The starting design is an 86-residue helical minibinder that rests its first two helices, and the loop between them, against an ACT domain-containing protein from Chloroflexota.

Target: MAESRNMSQPPADDSRRIIVIVPNEAGALAQVTEALSEAKINIEAIDGRLAGELGVVSLSTSDDDAALLALLDSNLRAVTSDSIIFRLPDRPGALAGVARLFGDHQLNVRTIHIVHRLAGQAVVAVTTDDDNRARSLLDSDSLL

Starting design: SEELEELAEKLSEAGFGINLFASIYRGGHKISEKIIEKMREIIRELEDIEEKISKYDSEELYEEAKDVLKKARELLKKLEEKRKKQ

The predicted pose of the binder on its target:
């Protein structure tokens, strides 16, 4: 395998990560790693950080589709890093406000969904026709 | 009831899976057979959930189950078509 690879060729999608949103609690990281271990999926990179009451686990694996399925089967809330991931108060109108902001700035939403509701917050994943500009419009403290 | 609460939780988890796969579909990535097989599994689970919810006096939850199932079937069709073309 390694000897047969053309090292000058960048791997497809090697910058894409799996993002798992967990509570900021002891054992949350172990739950993620155990779900992947049980599915016999190799973790190739892992990074964790805290964002208030949330834990954000970023990882890449030997088989990202299988990893997403294993996490889903374990009721863990995972998305891919090619989405903008941000948090809002879990209140009526909060998401509508973001949609209006994007519309006012001529951004088209391609995908949007709630990843997790946790600690009074909604974690949202969105993709647009210009994600870099969309990120610049969002409150930097809301970005995960 | 405890069973109805459990069914609502299962419906919520199925809804999340459908939304995840919708984002993968729209993100332009190749659709693996694993995703197709999982979507078929989710639909079978949703059909069971809808049937069980229909036995309770909860019109709101039943209509939610019907809507989620409709969304799942539409997405599976799109995923299958995209996989055949790739």
């Amino acid at each position: 395998m390694a000897e047969s690879r053309n090292m000058s060729q960048p791997p497809a999608d090697d910058s894409r990560r799996i993002i798992v949103i967990v509570p900021n609690e002891a054992g949350a990281l172990a739950q993620v790693t155990e779900a992947l271990s049980e599915a016999k999926i190799n973790i190739e990179a892992i990074d964790g950080r805290l964002a208030g009451e949330l834990g954000v686990v970023s990882l890449s694996t030997s088989d990202d589709d299988a990893a997403l399925l294993a996490l889903l089967d374990s009721n863990l809330r995972a998305v891919t890093s090619d989405s903008i991931i941000f948090r809002l108060p879990d209140r009526p109108g909060a998401l509508a406000g973001v949609a209006r902001l994007f519309g006012d700035h001529q951004l088209n939403v391609r995908t949007i969904h709630i990843v997790h509701r946790l600690a009074g917050q909604a974690v949202v994943a969105v993709t647009t026709d210009d994600d870099n500009r969309a990120r610049s419009l969002l409150d930097s403290d809301s970005l995960l | 009831s405890e069973e109805l609460e459990e069914l609502a939780e299962k419906l919520s988890e199925a809804g999340f899976g459908i939304n995840l796969f919708a984002s993968i579909y729209r993100g332009g990535h190749k659709i693996s057979e694993k995703i197709i097989e999982k979507m078929r599994e989710i639909i079978r689970e949703l059909e069971d959930i809808e049937e069980k919810i229909s036995k309770y006096d909860s019109e709101e939850l039943y209509e939610e189950a019907k809507d989620v199932l409709k969304k799942a079937r539409e997405l599976l069709k799109k995923l299958e078509e995209k996989r055949k073309k790739q």

On the binder's first helix, F16 and F21 cover a patch that includes target L69, L72 and V115, while binder E13 pairs with target R77. The loop hydrogen-bonds to target R16, D65 and D82, and lysines on the second helix meet target D63 and D73. All structures and outcomes here come from computer prediction, not laboratory measurement. Each candidate is made from and compared with the template, the best design so far.

Q: Binder S12 in helix 1 grazes target R77, and binder S32 in the loop hydrogen-bonds to target D65. What do S12E and S32K do together?

A: Predicted binding is much weaker. Both new charges look complementary to their neighbors, but no reliable pose emerges, so contacts cannot explain the loss.

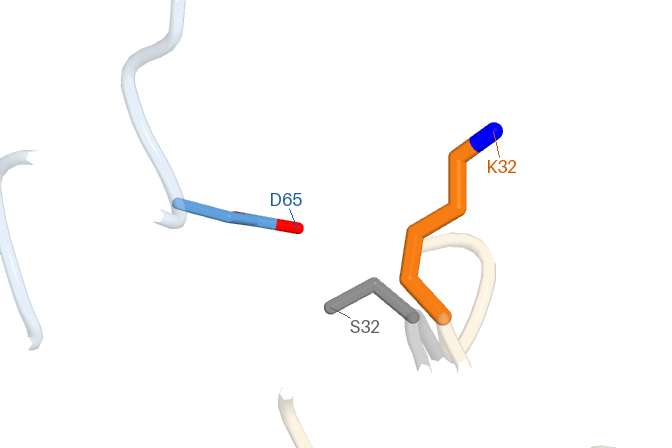
S32K overlaid on the template's pose near target D65, with the old side chain gray, the new one orange and target residues blue. Here and below, any dashes link polar atoms that lie close in one sampled model; the text follows the consensus of the predictions, so the two can differ.

Q: Binder F21 lies against target L69 and L72, while binder K34 in helix 2 pairs with target D63 and touches A66. How does F21W with K34R fare?

A: This candidate is a far poorer predicted binder, and its placement is uncertain. Either larger side chain might be hard to accommodate.

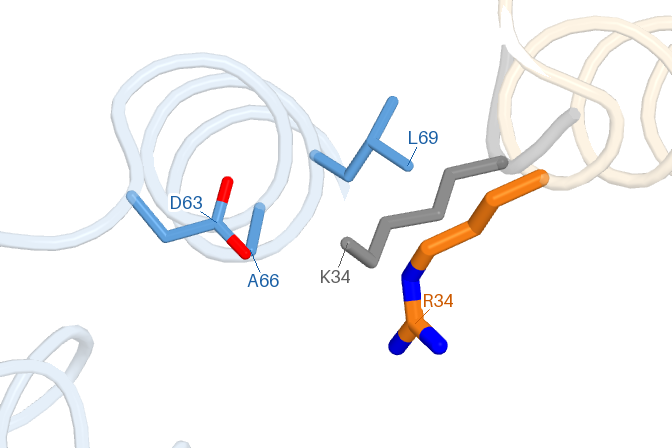
K34R overlaid on the template's pose, beside target D63, A66 and L69.

Q: In helix 1, binder S23 rests on target T111 and binder I24 just reaches target L68. What follows from S23T and I24M?

A: The predicted effect is positive, and both mutations enter the template. T23 hydrogen-bonds to target T111, M24 settles against target L68, and binder H29 gains contact with target T80. Flexible methionine may reach the leucine more easily than branched isoleucine, though either mutation could supply the gain.

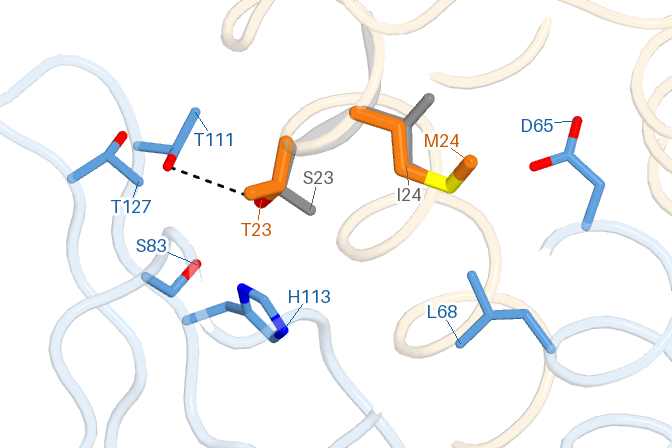
S23T and I24M among target residues including L68, T111 and H113.

Q: Binder T23 now bonds to target T111, and binder I35 in helix 2 brushes target D65 and L69. What happens with T23I and I35S?

A: The pair is predicted to destabilize the complex greatly. I23 touches target H113 but cannot keep the hydrogen bond, S35 only skims target L69, and binder H29 loses target T80 and D82. Removing the hydroxyl at position 23 may unsettle the nearby loop.

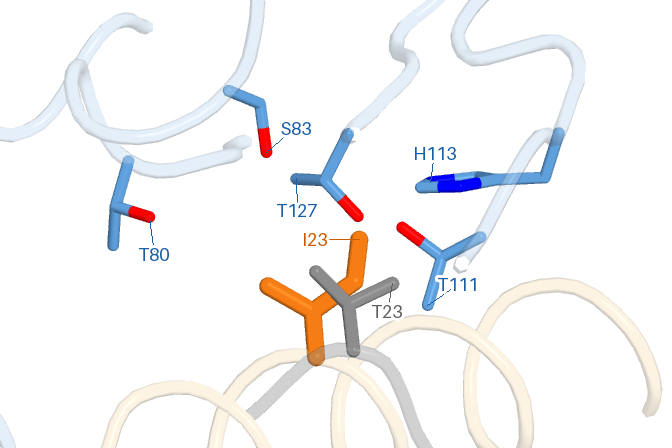
T23I with target T80, S83, T111, H113 and T127.

Q: Binder H29, in the loop, hydrogen-bonds to target R16 and D82 and leans on T80. What is the effect of H29N?

A: Predicted binding is weaker. N29 hardly reaches target R16 or D82, which suggests that this smaller polar group cannot span the site as the histidine ring does.

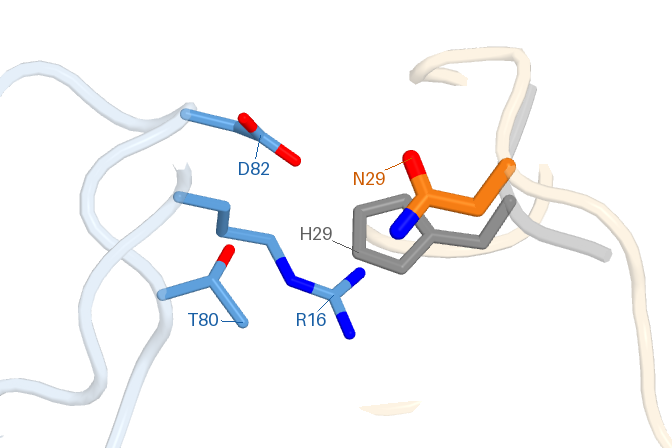
H29N beside target R16, T80 and D82.

Q: What does T23I do alone, replacing the binder threonine that bonds to target T111?

A: The candidate is far inferior by the score. I23 contacts target T111 and H113, while binder H29 again trades target T80 and D82 for D65. This mutation is enough for a large loss, probably because it puts a bigger, nonpolar group among polar neighbors.

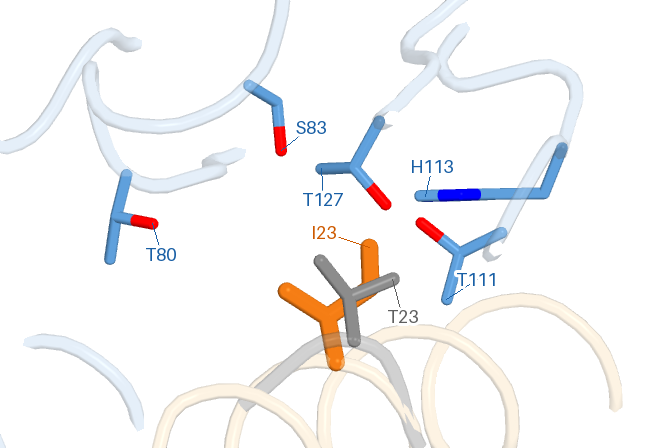
T23I amid target residues including T80, T111 and H113.

Q: Binder E13, in helix 1, forms a salt bridge with target R77. How does E13N compare?

A: It is a better predicted binder and becomes the template. N13 hydrogen-bonds to both target N75 and R77, and binder F16 gains contact with target A78. An amide can both donate and accept hydrogen bonds, which may suit this pair better than a carboxylate does.

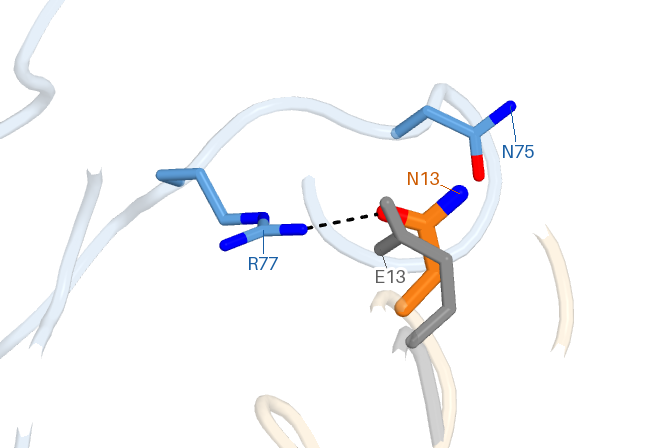
E13N beside target N75 and R77.

Q: Binder F16 contacts target L72, R77, A78, V79, H113 and V115, whereas binder G27, at the end of helix 1, has no lasting partner. What comes of F16H with G27K?

A: Predicted binding is stronger, and both mutations are carried forward. H16 stays against target R77 and bonds to the backbone of A78. K27 bonds to the backbone of target D82, lies along T127 and forms a salt bridge with D131. These polar links plausibly outweigh the lost phenyl packing, but neither mutation is tested alone.

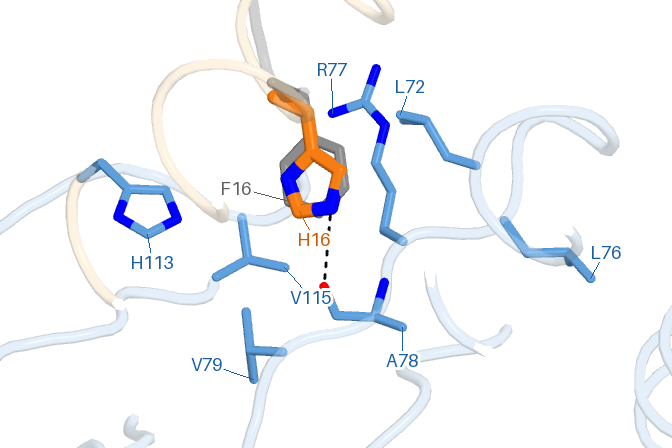
F16H with target residues including L72, R77, A78 and V115.

Q: In the loop, binder G28 grazes target P10, and binder H29 links target R16 and D82. What do G28H and H29D produce?

A: The predicted effect is negative. H28 takes up contact with target R16 and D82, while D29 finds no steady partner. The relocated histidine may be an imperfect substitute, or target D82 may repel the aspartate.

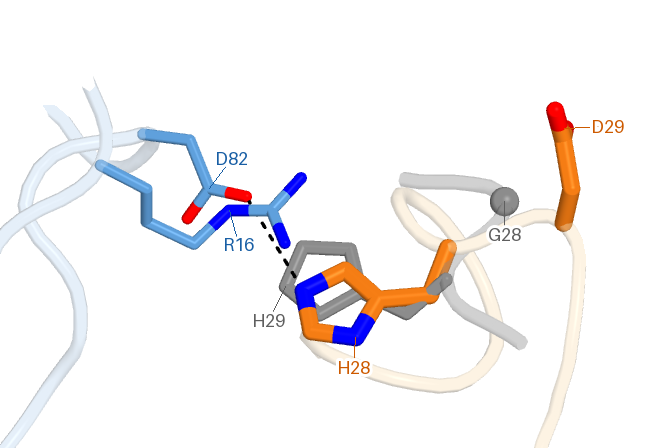
G28H and H29D near target R16 and D82, with the old binder overlaid on the new pose.

Q: Binder N13 bonds to target N75 and R77, and binder K82 in helix 3 makes no consistent contact. How does N13D with K82R turn out?

A: It gives a much poorer predicted binder. D13 forms a salt bridge with target R77 but no longer hydrogen-bonds to N75. Since binder R82 also lacks a partner, losing the amide is the likelier cause.

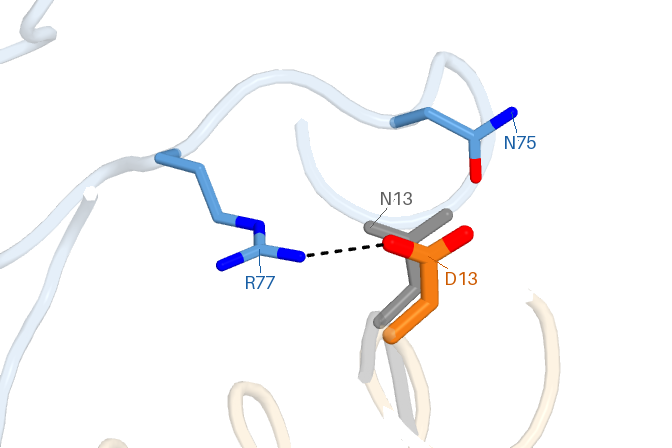
N13D with target N75 and R77.

Q: What if binder H29, which sits against target R16, T80 and D82, takes a different ring through H29Y?

A: Predicted binding is far weaker. Y29 hydrogen-bonds to all three, yet binder S32 and I35 both lose their hold on target D65. The longer side chain may satisfy its own partners while displacing its neighbors.

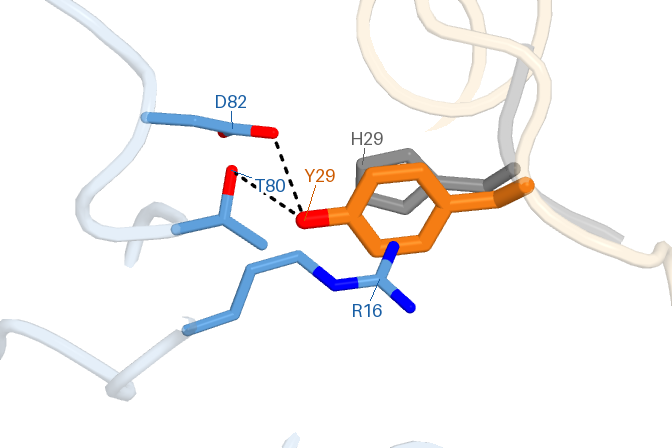
H29Y beside target R16, T80 and D82.

Q: Binder H16 touches target R77 and bonds to the A78 backbone, while binder R26 rests on target T111 near the like charge of R110. What results from H16M and R26K?

A: The predicted effect is strongly negative. M16 contacts target R77, A78 and V115 without the backbone bond, and K26 stays on target T111. The missing bond may matter, but the two mutations cannot be separated.

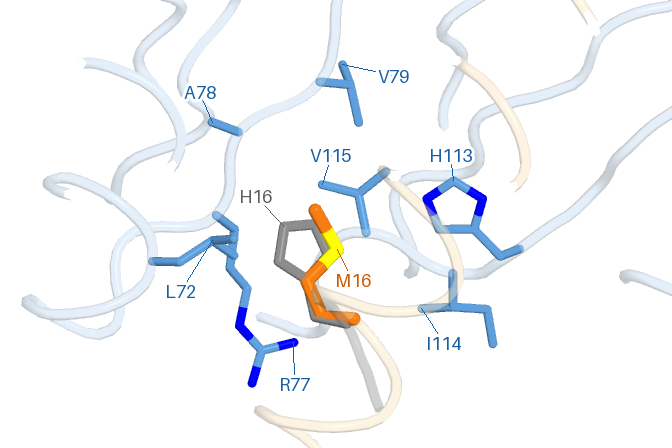
H16M among target residues including R77, A78 and V115.

Q: In helix 1, binder N19 lies on target H113 and binder A22 skims target T111. Where do N19G and A22K leave the design?

A: Predicted binding is about the same, so the template stays. Both new residues make only glancing contact. New links from binder E9 to target R77 and from binder H16 to target H113 may offset the lost packing.

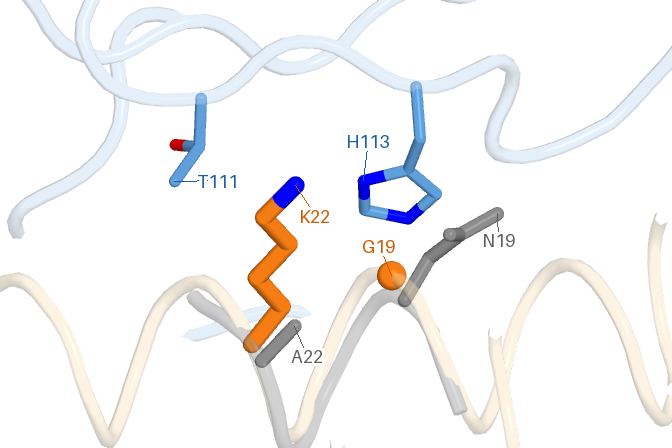
N19G and A22K near target T111 and H113.

Q: In the current template, binder T23 only brushes target S83, T111, H113 and T127. What does the reversion T23S do?

A: The predicted effect is neutral, and T23 is retained. S23 rests on target T111, while binder K27 switches its salt bridge from target D131 to D82. Either small hydroxyl side chain appears to suit this position.

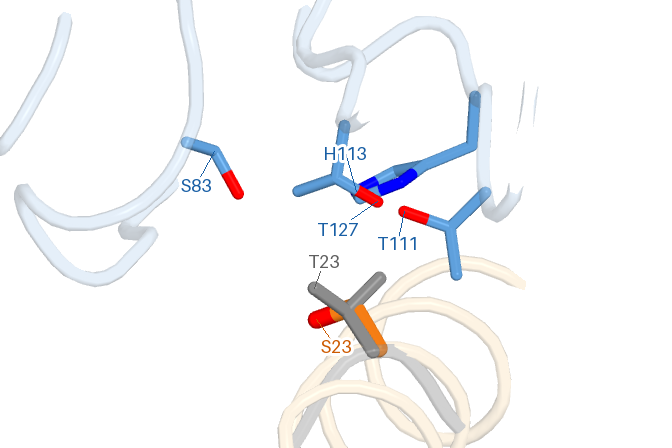
T23S with target S83, T111, H113 and T127.

Q: Binder N13 bonds to target N75 and R77, and binder H29 to target R16 and D82. How does N13G with H29Y fare?

A: By the score, it is far inferior. The binder shifts, G13 scarcely reaches target R77, and Y29 keeps a bond to target R16 but not D82. Disturbing both polar anchors probably lets the pose slip.

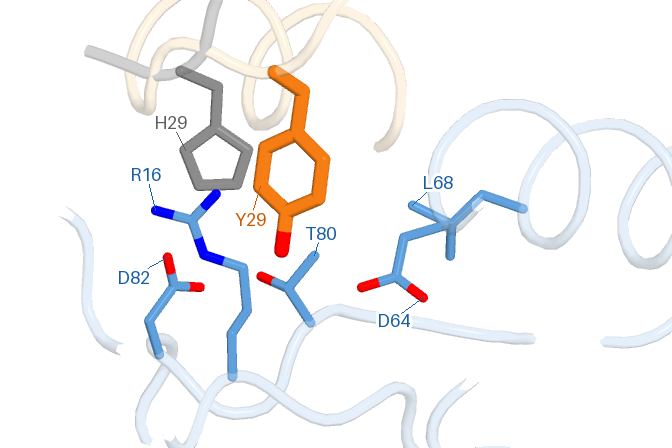
H29Y with target R16, D64, L68, T80 and D82.

Q: Binder S12 now hydrogen-bonds to target R77, and binder I42 in helix 2 lightly touches target L72. What happens with S12W and I42W?

A: They are predicted to destabilize the complex severely. W12 lies against target R77 and W42 against target L72, but the serine's bond is gone and binder N13 loses its packing with target N75. The added bulk may disrupt this polar cluster.

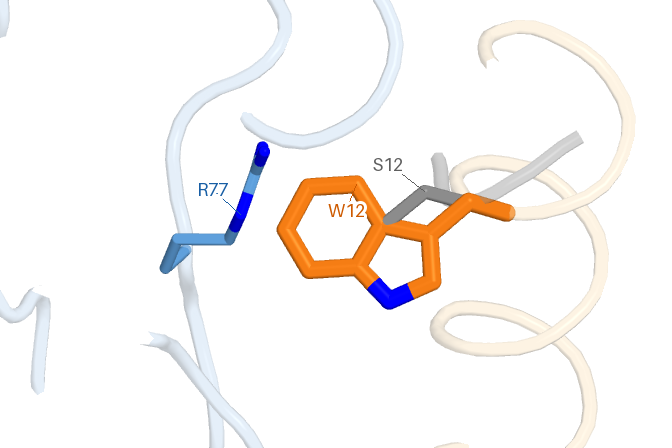
S12W beside target R77.

Q: Binder S12 and N13 both bond to target R77, and the latter also to target N75. What is the effect of S12N with N13D?

A: Predicted binding is much weaker. N12 keeps a bond to target R77 and D13 pairs with that arginine, leaving target N75 behind. As in the earlier aspartate candidate, a salt bridge seems a poor exchange for the amide's bonds.

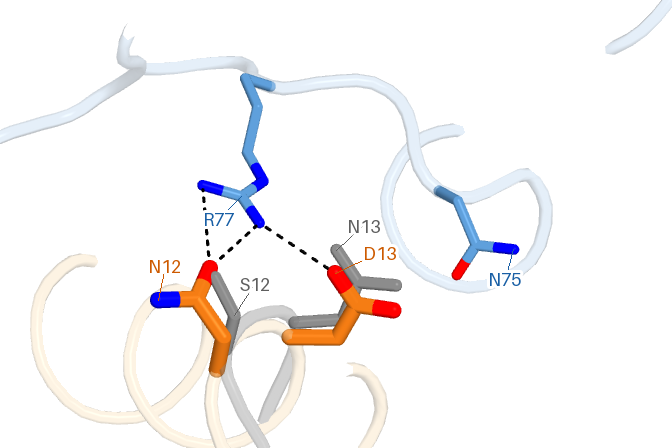
S12N and N13D near target N75 and R77.

Q: Binder N19 contacts target H113, and binder H29 meets target R16, T80 and D82. How do N19G and H29Y combine?

A: The candidate is a poorer predicted binder. G19 hardly touches target H113, and Y29 still meets target R16 and D82, but the links from binder K27 to target D131 and binder S32 to target D65 disappear. Tyrosine is the likelier cause, given its effect alone, though the contacts do not clearly explain the milder loss here.

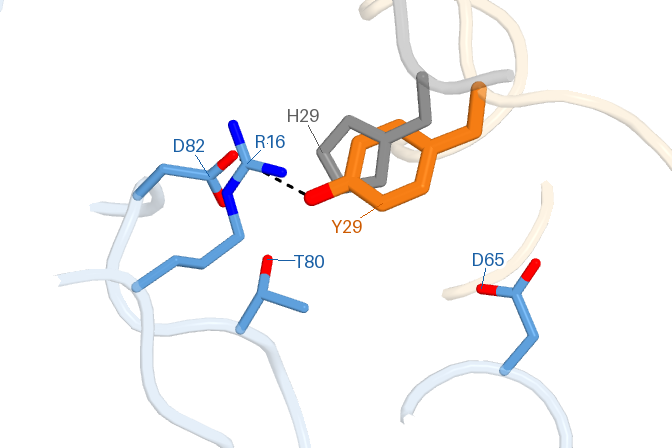
H29Y with target R16, D65, T80 and D82.

The best design overall carries E13N, F16H, S23T, I24M and G27K. Its modelled interface is confident, and its predicted binding is far stronger than that of the starting design.

Final design: SEELEELAEKLSNAGHGINLFATMYRKGHKISEKIIEKMREIIRELEDIEEKISKYDSEELYEEAKDVLKKARELLKKLEEKRKKQ

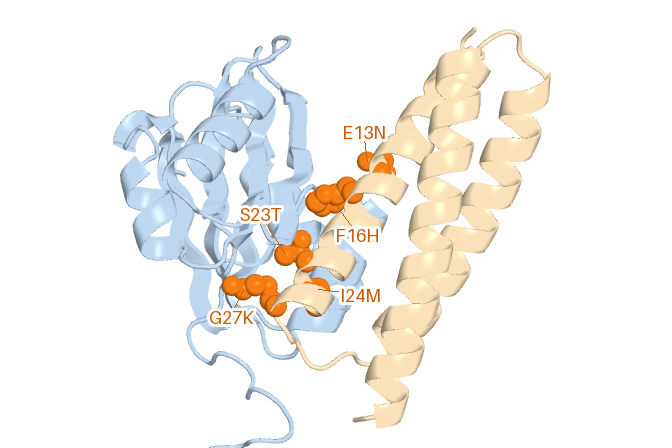
The final complex, with the target pale blue, the binder pale orange and the side chains that differ from the start as orange spheres.

Against this target, the predictions favor a modest hydrophobic patch surrounded by well-fitted polar contacts. Binder L20, F21 and M24 cover target L68, L69, L72 and V79. The clearest preferences, each backed by a single mutation, are asparagine at binder position 13 for target N75 and R77, serine or threonine at 23 near target T111, and histidine at 29 for target R16 and D82. Histidine at 16 and lysine at 27, both reaching the target's backbone, are favored as a pair. Binder S12, S32, K34 and K38 complete the rim at target R77, D65, D63 and D73, respectively.

The predictions disfavor an acid at binder position 13, isoleucine at 23 and every replacement tried at 29. Candidates that introduce tryptophan also fare poorly, although none isolates a single site. A new salt bridge or a larger contact surface tends not to pay when it costs an existing hydrogen bond.